# Designing a minibinder against an ATP-cone domain protein

Let me begin with the target, an ATP-cone domain-containing protein from Limisphaerales. ATP-cones are best known as nucleotide-binding regulatory domains, as in many ribonucleotide reductases.

Target sequence: MILLATDYLLFELSSGERIPYSAERITALLAGQGCQRVDHEYLEQMVKAVFHYFRHEQARDTVTPEEFSQALEQVIREYLERPAGASPEVPADRVPSADLRLLAEAAGRTELLFFPELRRAVRMQLQRSPGRVEFHGLRACVKRLAGARRWCPRCEALRDRIVDYLRACLREAAPGECLLVVD

The binder was a small protein of 66 residues.

Starting binder sequence: QPEFDELLRQKGISVEIEPGHIYIVKDPDDDDDEENDRLFKELVEIFANNKNPDEAYALAREKLYQ

Structure prediction before any mutation:
Amino acid sequence: MILLATDYLLFELSSGERIPYSAERITALLAGQGCQRVDHEYLEQMVKAVFHYFRHEQARDTVTPEEFSQALEQVIREYLERPAGASPEVPADRVPSADLRLLAEAAGRTELLFFPELRRAVRMQLQRSPGRVEFHGLRACVKRLAGARRWCPRCEALRDRIVDYLRACLREAAPGECLLVVD
Amino acid sequence: QPEFDELLRQKGISVEIEPGHIYIVKDPDDDDDEENDRLFKELVEIFANNKNPDEAYALAREKLYQ
């Protein structure tokens, strides 16, 4: 079906410039900017649904970033309120894990953006109430965020803050028993 | 128990136990060796396979200390 293949939307910036983005590109930008509270795979599905809405239901090829963001929040809200059987299934027997190095890069190596990204990653990893969740790459993550070539007292302080934050996030998000592993 | 706690501390491994939650963290280290990595992984598996944290800790001590 030709209408199932959505190629792009033109995003009209405040400058008046219209830039084409694919659903995949927008998903990468949103994930990299720490914009949404769902994992990357689900985010891409939601972005594609918004592309279909504008292209097919609204018969539009040009949108503003604000219009897109509003529609995306609507889809995300509806998805988060759906029964679990509506989501793509992640095998329940896999140990959820995340790479802290990639989270640091997604946050532009910026502490301000990193902690919201980390919180979002914890909540995503805990969606299925797993008994165990793992976060890897702590050393490299700390060095990237601190901008340090060598491990130093600044790295030690930041490491402590990250570990403490992970514990706090787990207390907030995990209703049942859970083992948190960080290396 | 105090000797095992000291072993973990020397290896840069911390274990914290709270109601419902267990935290196992390995400190970053430039000089990681394969024995420390193996110890850490075995410790994690013991806690993952034993729901009672006190029993898991006791088993970890018996299996990994000496």
């Amino acid at each position: 079906m030709i209408l199932l293949a959505t190629d792009y939307l033109l995003f009209e910036l405040s400058s008046g410039e219209r830039i084409p983005y694919s659903a995949e590109r927008i998903t990468a930008l949103l994930a990299g900017q720490g914009c949404q509270r769902v994992d990357h795979e689900y985010l891409e599905q939601m972005v594609k649904a918004v592309f279909h809405y504008f292209r097919h239901e609204q018969a539009r090829d040009t949108v503003t970033p604000e219009e897109f963001s509003q529609a995306l929040e609507q889809v995300i809200r509806e998805y988060l309120e759906r029964p679990a059987g509506a989501s793509p299934e992640v095998p329940a027997d896999r140990v959820p894990s995340a790479d802290l190095r990639l989270l640091a890069e997604a946050a532009g190596r910026t502490e301000l953006l990193f902690f919201p990204e980390l919180r979002r990653a914890v909540r995503m990893q805990l969606q299925r109430s797993p008994g165990r969740v793992e976060f890897h790459g702590l050393r490299a993550c700390v060095k990237r965020l601190a901008g340090a070539r060598r491990w130093c007292p600044r790295c030690e302080a930041l490491r402590d803050r990250i570990v403490d934050y992970l514990r706090a996030c787990l207390r907030e998000a995990a209703p049942g028993e859970c083992l948190l592993v960080v290396d | 128990q105090p000797e095992f706690d000291e072993l973990l501390r020397q290896k840069g491994i911390s274990v914290e136990i709270e109601p419902g939650h267990i935290y196992i963290v390995k400190d970053p280290d430039d000089d990681d060796d394969e024995e420390n990595d193996r110890l850490f992984k075995e410790l994690v598996e013991i806690f993952a396979n034993n729901k009672n944290p006190d029993e898991a800790y006791a088993l970890a001590r018996e299996k990994l200390y000496q």

Everything I describe, the structures and the binding outcomes alike, was computed from modeled complexes; nothing was measured.

In the starting model, the binder's second strand, roughly Gly20 to Lys26, ran along a target strand from Cys178 to Asp183, and the two were joined by backbone hydrogen bonds. Binder residues Ile22, Ile24 and Val25 added greasy contacts with target Leu179, Val163 and Val182, while Tyr23 lay against target Arg167, Leu170 and Leu180. Around this core the target was rich in arginine, and the binder answered with acids: Glu16 to Arg167, Glu18 to Arg171, Asp27 to Arg159, Asp30 to Arg139 and Glu45 to Arg132. From the binder's second helix, Phe40 and Val44 covered target Val181.

Each design was built on the current lead, which at first was this starting binder.

## p.Glu45Tyr with p.Phe47Ile

Both edits fell on the binder's second helix, and together they brought a predicted loss. Glu45 had formed a salt bridge with target Arg132, and Tyr45 made no steady contact. Phe47 had only grazed target Leu179, whereas Ile47 rested on it properly. So a charge pair went and a greasy contact came, and the contacts alone didn't show which edit was costly. The current lead stayed the starting binder.

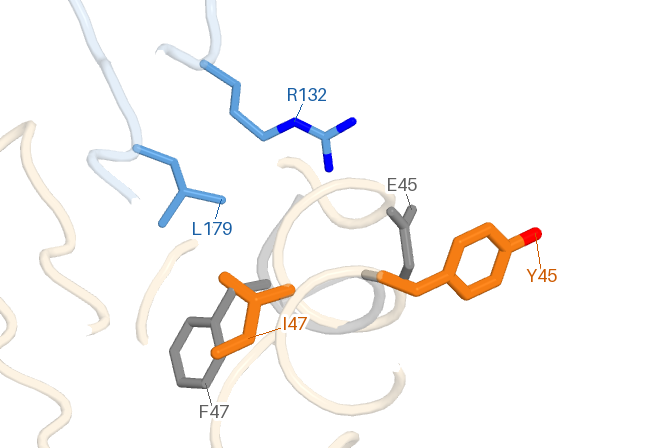
Close-up of p.Phe47Ile and p.Glu45Tyr, with the old side chains in gray, the new ones in orange, and target residues Arg132 and Leu179 in blue. Here and below, any dashes link polar atoms that lie close in one sampled model; a bond that most other predictions lack is treated as absent in the text.

## p.His21Arg with p.Glu45Pro

One edit was on the pairing strand and the other on the second helix. This design was predicted to bind more weakly than the current lead. His21 had lain against target Leu170 and Arg171, with its side chain hydrogen-bonded to the backbone of Ala174 and Gly176. Arg21 kept the packing and bonded to the backbone of Arg171 and Ala174. A likely problem was a second positive charge beside Arg171. Pro45 also gave up the salt bridge to Arg132, and Asp30 lost its own to Arg139, so the blame could not be assigned. The lead was unchanged.

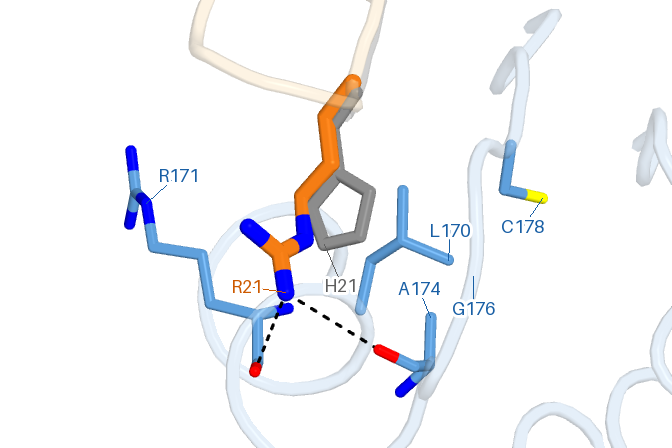
Close-up of p.His21Arg, with target residues Leu170, Arg171, Ala174, Gly176 and Cys178.

## p.Ile24Tyr with p.Lys51Ser

Ile24 sat mid-strand, and Lys51 in a loop near target Glu177. The pair was predicted to be strongly harmful. Ile24 had packed on target Leu179 while its backbone paired with Leu180 and Val182. With the edits, the model no longer settled on a trustworthy placement, so the new contacts could not be read. My inference is that the larger, more polar tyrosine suited this greasy spot poorly, though Lys51 had changed too. The design was set aside.

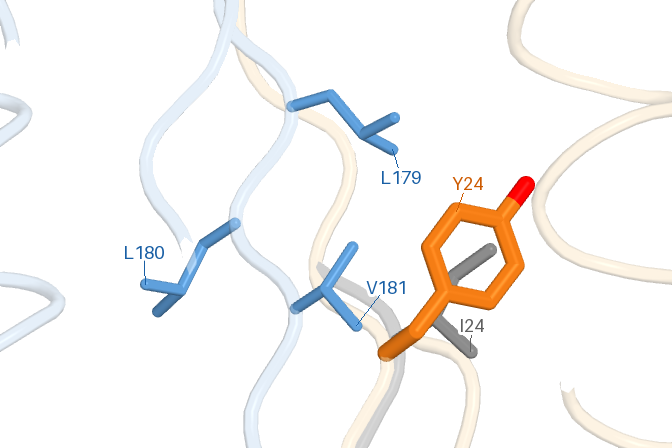
Close-up of p.Ile24Tyr, with target residues Leu179, Leu180 and Val181.

## p.Asp29Trp with p.Asp30Tyr

These neighbors sat in the loop after the pairing strand, and swapping both acids for aromatics was predicted to be harmless, with no real change. Trp29 stacked up against target Trp151, where Asp29 had made only a faint contact with Arg139. Tyr30 lost the salt bridge that Asp30 had held with Arg139, although neighboring Asp31 now lay against that arginine. The new aromatic contact may have offset the lost charge pair. With no gain, the current lead held.

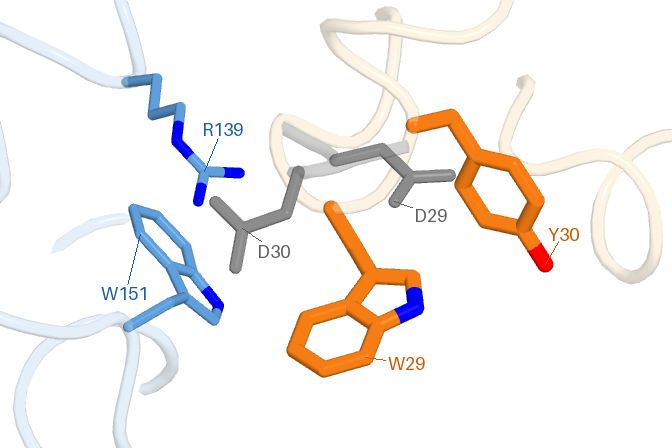
Close-up of p.Asp29Trp and p.Asp30Tyr, with target residues Arg139 and Trp151.

## p.Lys26Tyr with p.Asp29Gly

Here one edit was at the end of the pairing strand and the other in the loop just beyond. Together they gave a predicted gain, and this design became the current lead. Tyr26 did what Lys26 had done: its backbone paired with target Val182 and its side chain lay on Asp183. Gly29, like Asp29, barely met Arg139. The clearer change was next door, where Asp27 added a salt bridge to Arg139 while keeping the one to Arg159, even as Pro28 lost its packing on Leu138, Arg139 and Trp151. That extra charge pairing may have helped, but neither edit could be credited alone.

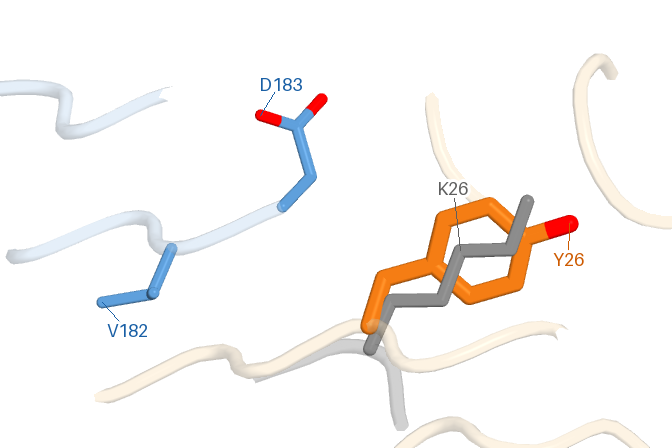
Close-up of p.Lys26Tyr, with target residues Val182 and Asp183.

## p.His21Asn with p.Tyr57Phe

With Tyr26 and Gly29 in place, the next design edited strand residue 21 and residue 57 on the third helix. It was predicted to bind about as well as the current lead. Asn21 still touched target Leu170 but left Arg171, and its side chain bonded to the backbone of Cys178 instead of Ala174 and Gly176. Residue 57 had no steady target contact before or after. Asparagine, also polar, probably replaced enough of histidine's hydrogen bonding. The lead stayed put.

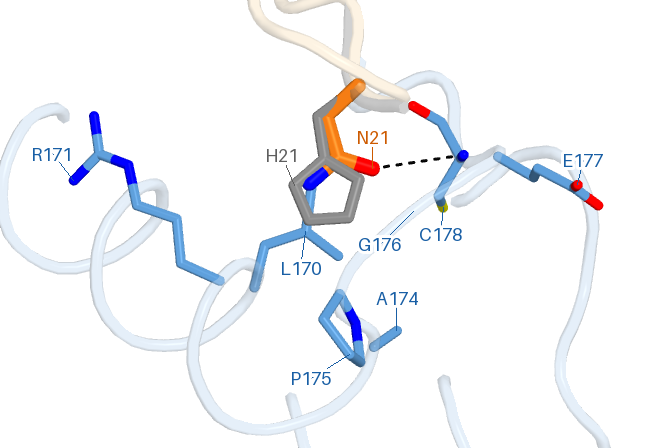
Close-up of p.His21Asn, with target residues Leu170, Arg171, Ala174, Pro175, Gly176, Glu177 and Cys178.

## p.Glu18Phe with p.Tyr23Phe

This design placed phenylalanine in the loop before the pairing strand and again within the strand. No real change was predicted. Phe18 exchanged the salt bridge with target Arg171 for packing on Arg167. Phe23 kept Tyr23's contacts with Arg167, Leu170 and Leu180 and also reached Val163, Leu166 and Val182. Meanwhile, His21 lost its hydrogen bonds to the backbone of Ala174 and Gly176. Greasy gains and polar losses may have balanced out, and the current lead remained.

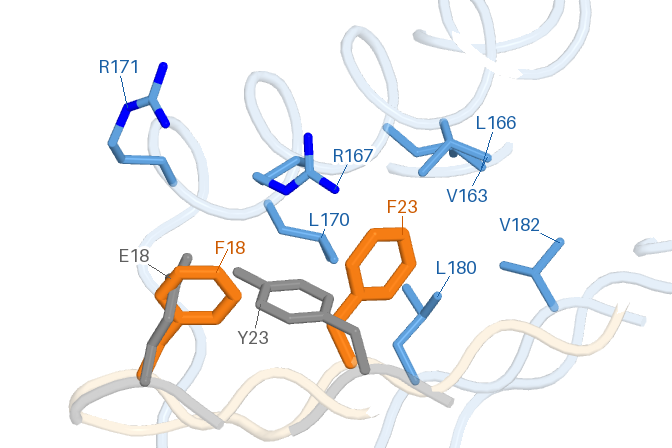
Close-up of p.Tyr23Phe and p.Glu18Phe, with target residues Val163, Leu166, Arg167, Leu170, Arg171, Leu180 and Val182.

## p.Gly20Arg with p.Ile22Val

Both edits lay at the start of the pairing strand, and the design was predicted to bind more tightly, so it took over as the current lead. Gly20 had offered only its backbone pairing with target Cys178. Arg20 kept that, packed on Pro175 and added a side-chain hydrogen bond to Pro175's backbone. Val22 preserved Ile22's contacts: packing on Leu179 and backbone pairing with Cys178 and Leu180. Glycine has no side chain to reach with, so the arginine is a plausible source of the gain, though the two edits were never separated.

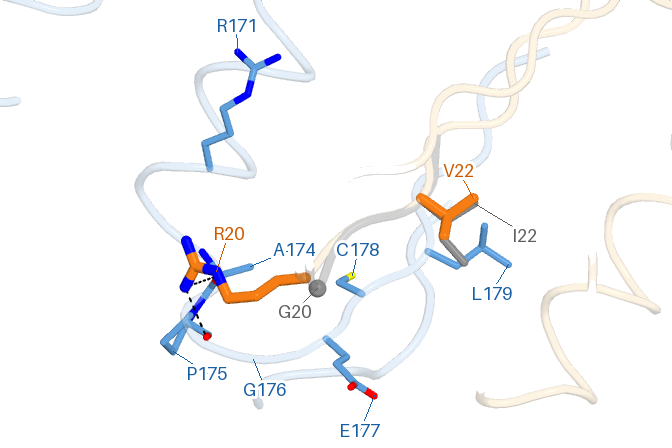
Close-up of p.Ile22Val and p.Gly20Arg, with target residues Arg171, Ala174, Pro175, Gly176, Glu177, Cys178 and Leu179.

## p.Glu18Pro with p.Asp30Arg

Now with Arg20 and Val22 aboard, the next design edited two loop acids. A large predicted loss followed. Glu18 had been paired with target Arg171, and Asp30 with Arg139. The edited binder had no dependable modeled placement, so its contacts said little. One likely reason is that Arg30 put positive charge where the target already had Arg139, but Pro18 may have done harm as well. The lead was kept.

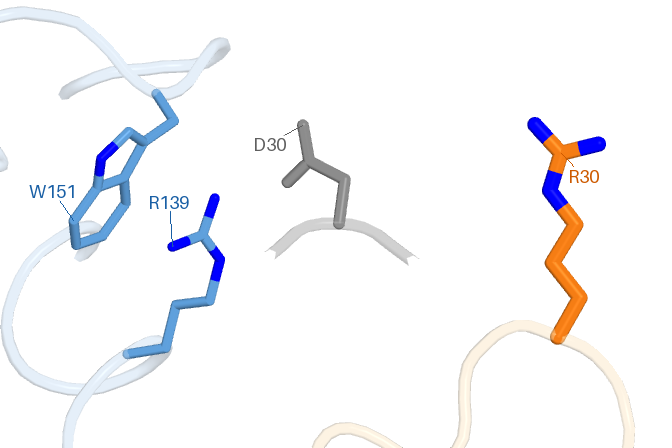
Close-up of p.Asp30Arg, laid onto the earlier design's pose, with target residues Arg139 and Trp151.

## p.Glu18Lys with p.Glu45Leu

This design removed two acids, one in the loop before the strand and one on the second helix. It was predicted to be harmless, about level with the current lead. Lys18 lost the salt bridge to target Arg171, Leu45 lost the one to Arg132, and neither made a steady contact instead. On the page that looks costly, yet the prediction hardly moved, which suggests that these outer charge pairs contributed little in the model. The lead did not change.

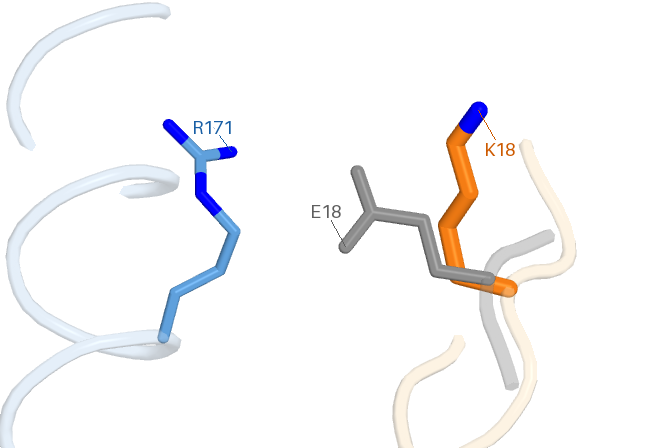
Close-up of p.Glu18Lys, with target residue Arg171.

## p.His21Phe with p.Leu64Ala

One edit was on the pairing strand, the other on the third helix, away from the target. Predicted binding stayed about the same. In the current lead, His21 packed on target Leu170, Ala174 and Cys178 and bonded to the backbone of Ala174 and Gly176. Phe21 lost those bonds, kept the packing and added Arg171. Arg20's side chain switched its bond from the backbone of Pro175 to that of Gly176. Residue 64 touched nothing steadily in either version. Wider aromatic packing may have made up for the lost bonds. The lead stood.

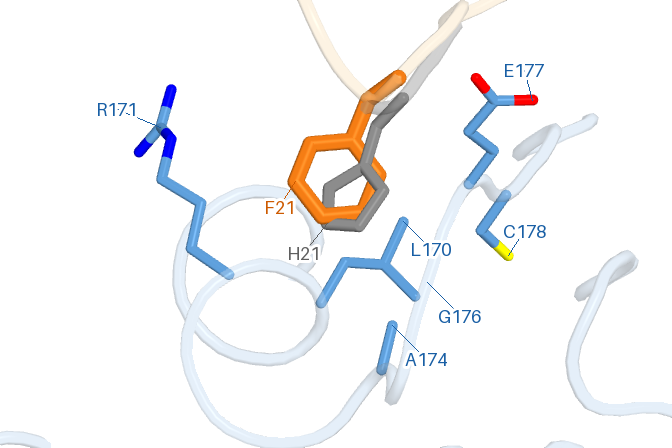
Close-up of p.His21Phe beside p.Leu64Ala, with target residues Leu170, Arg171, Ala174, Gly176, Glu177 and Cys178.

## p.His21Phe with p.Glu55Lys

The same strand edit returned with a different partner on the third helix. Again there was no real predicted change. Phe21 showed the same exchange, with hydrogen bonds lost and packing on target Arg171 gained, and Arg20 again turned to the backbone of Gly176. Neither Glu55 nor Lys55 had a steady target contact. Seeing phenylalanine tolerated twice supports the idea that an aromatic could stand in for histidine here. The current lead went forward unaltered.

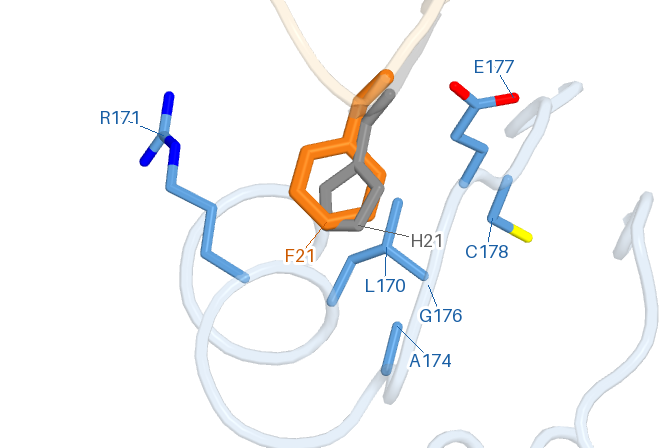
Close-up of p.His21Phe beside p.Glu55Lys, with target residues Leu170, Arg171, Ala174, Gly176, Glu177 and Cys178.

## p.Tyr23Phe with p.Phe40Arg

These edits touched the pairing strand and the second helix, and the design was predicted to bind more weakly. Phe23 held the same target contacts as Tyr23: Arg167, Leu170 and Leu180. Phe40 had covered Val181 and Asp183; Arg40 gained a salt bridge with Asp183 but left Val181. Losing that greasy cover is the likelier cause, since Phe23 had been tolerated in an earlier pairing, but this design didn't isolate it. The lead was retained.

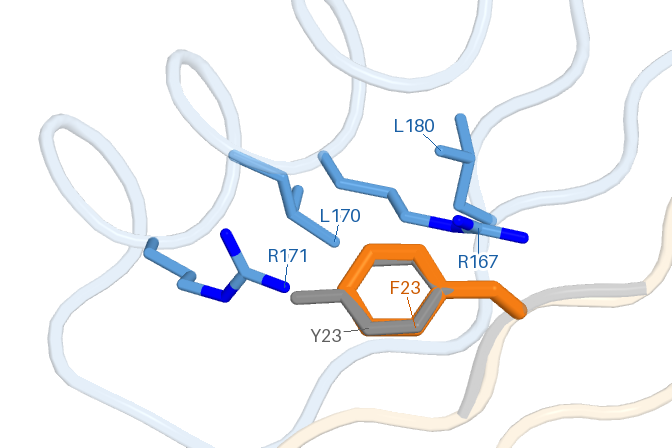
Close-up of p.Tyr23Phe, with target residues Arg167, Leu170, Arg171 and Leu180.

## p.Arg20Val with p.Val25Glu

Both edits sat on or beside the pairing strand, and the result was a large predicted loss. Val20 kept the backbone pairing with target Cys178 but gave up Arg20's contacts with Pro175, touching Gly176 and Glu177 instead. Glu25 stayed against Val163 and lost Val182, and His21 lost its hydrogen bonds nearby. An acid set among valines was probably unfavorable, though Arg20 had gone too. The current lead survived.

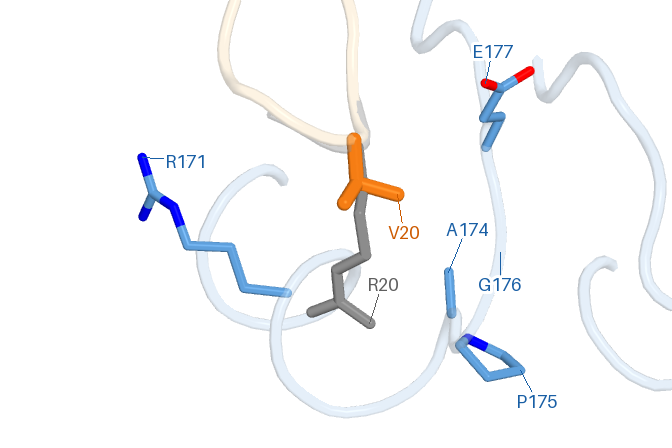
Close-up of p.Arg20Val, with target residues Arg171, Ala174, Pro175, Gly176 and Glu177.

## p.His21Leu with p.Tyr26Ile

This design put greasy, non-aromatic side chains at two strand positions, and it was predicted to be severely harmful. Leu21 packed on target Leu170, Arg171 and Cys178 but lost histidine's hydrogen bonds. Ile26 kept Tyr26's listed contacts with Val182 and Asp183. Phe21 had lost the same bonds without a predicted penalty, so the contacts don't explain so large a drop. The lead was left as it was.

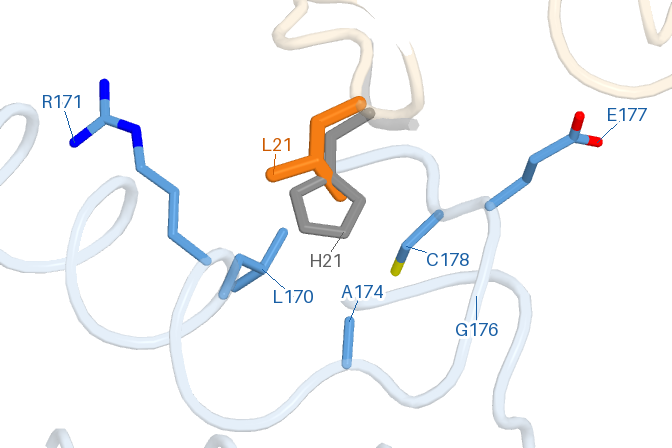
Close-up of p.His21Leu, with target residues Leu170, Arg171, Ala174, Gly176, Glu177 and Cys178.

## The overall best

The best design overall was the one that brought in p.Gly20Arg and p.Ile22Val on top of p.Lys26Tyr and p.Asp29Gly. It was predicted to bind more tightly than the starting binder.

Final binder sequence: QPEFDELLRQKGISVEIEPRHVYIVYDPGDDDDEENDRLFKELVEIFANNKNPDEAYALAREKLYQ

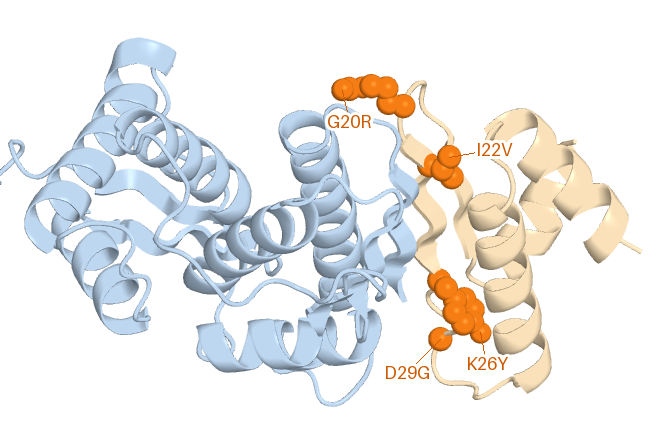
The whole final complex, with the target in pale blue, the binder in pale orange, and the side chains that differ from the start as orange spheres.

## What this target wants from a binder

The predictions favored a binder strand, residues 20 to 26, paired with the target strand from Cys178 to Val182. Within it, positions 22, 24 and 25 called for greasy side chains. Valine served at 22, while the designs with tyrosine at 24 or glutamate at 25 fell far behind, each alongside another edit. Position 23 favored an aromatic, and tyrosine and phenylalanine made similar core contacts.

Position 21 accepted histidine, asparagine or phenylalanine; arginine and leucine appeared only in losing pairs. Arginine at 20 and tyrosine at 26 belonged to the gains, but their separate shares are unknown. On the second helix, phenylalanine at 40 looked worth keeping for its cover over Val181.

Around the rim, target arginines made acids at 27 and 30 sensible, and the predictions gave reason to avoid arginine at 30. Still, not every salt bridge counted equally: those from Glu18 and Glu45 could be lost together with little predicted change. Proline at either position appeared only in designs that lost ground, so it is best treated with caution.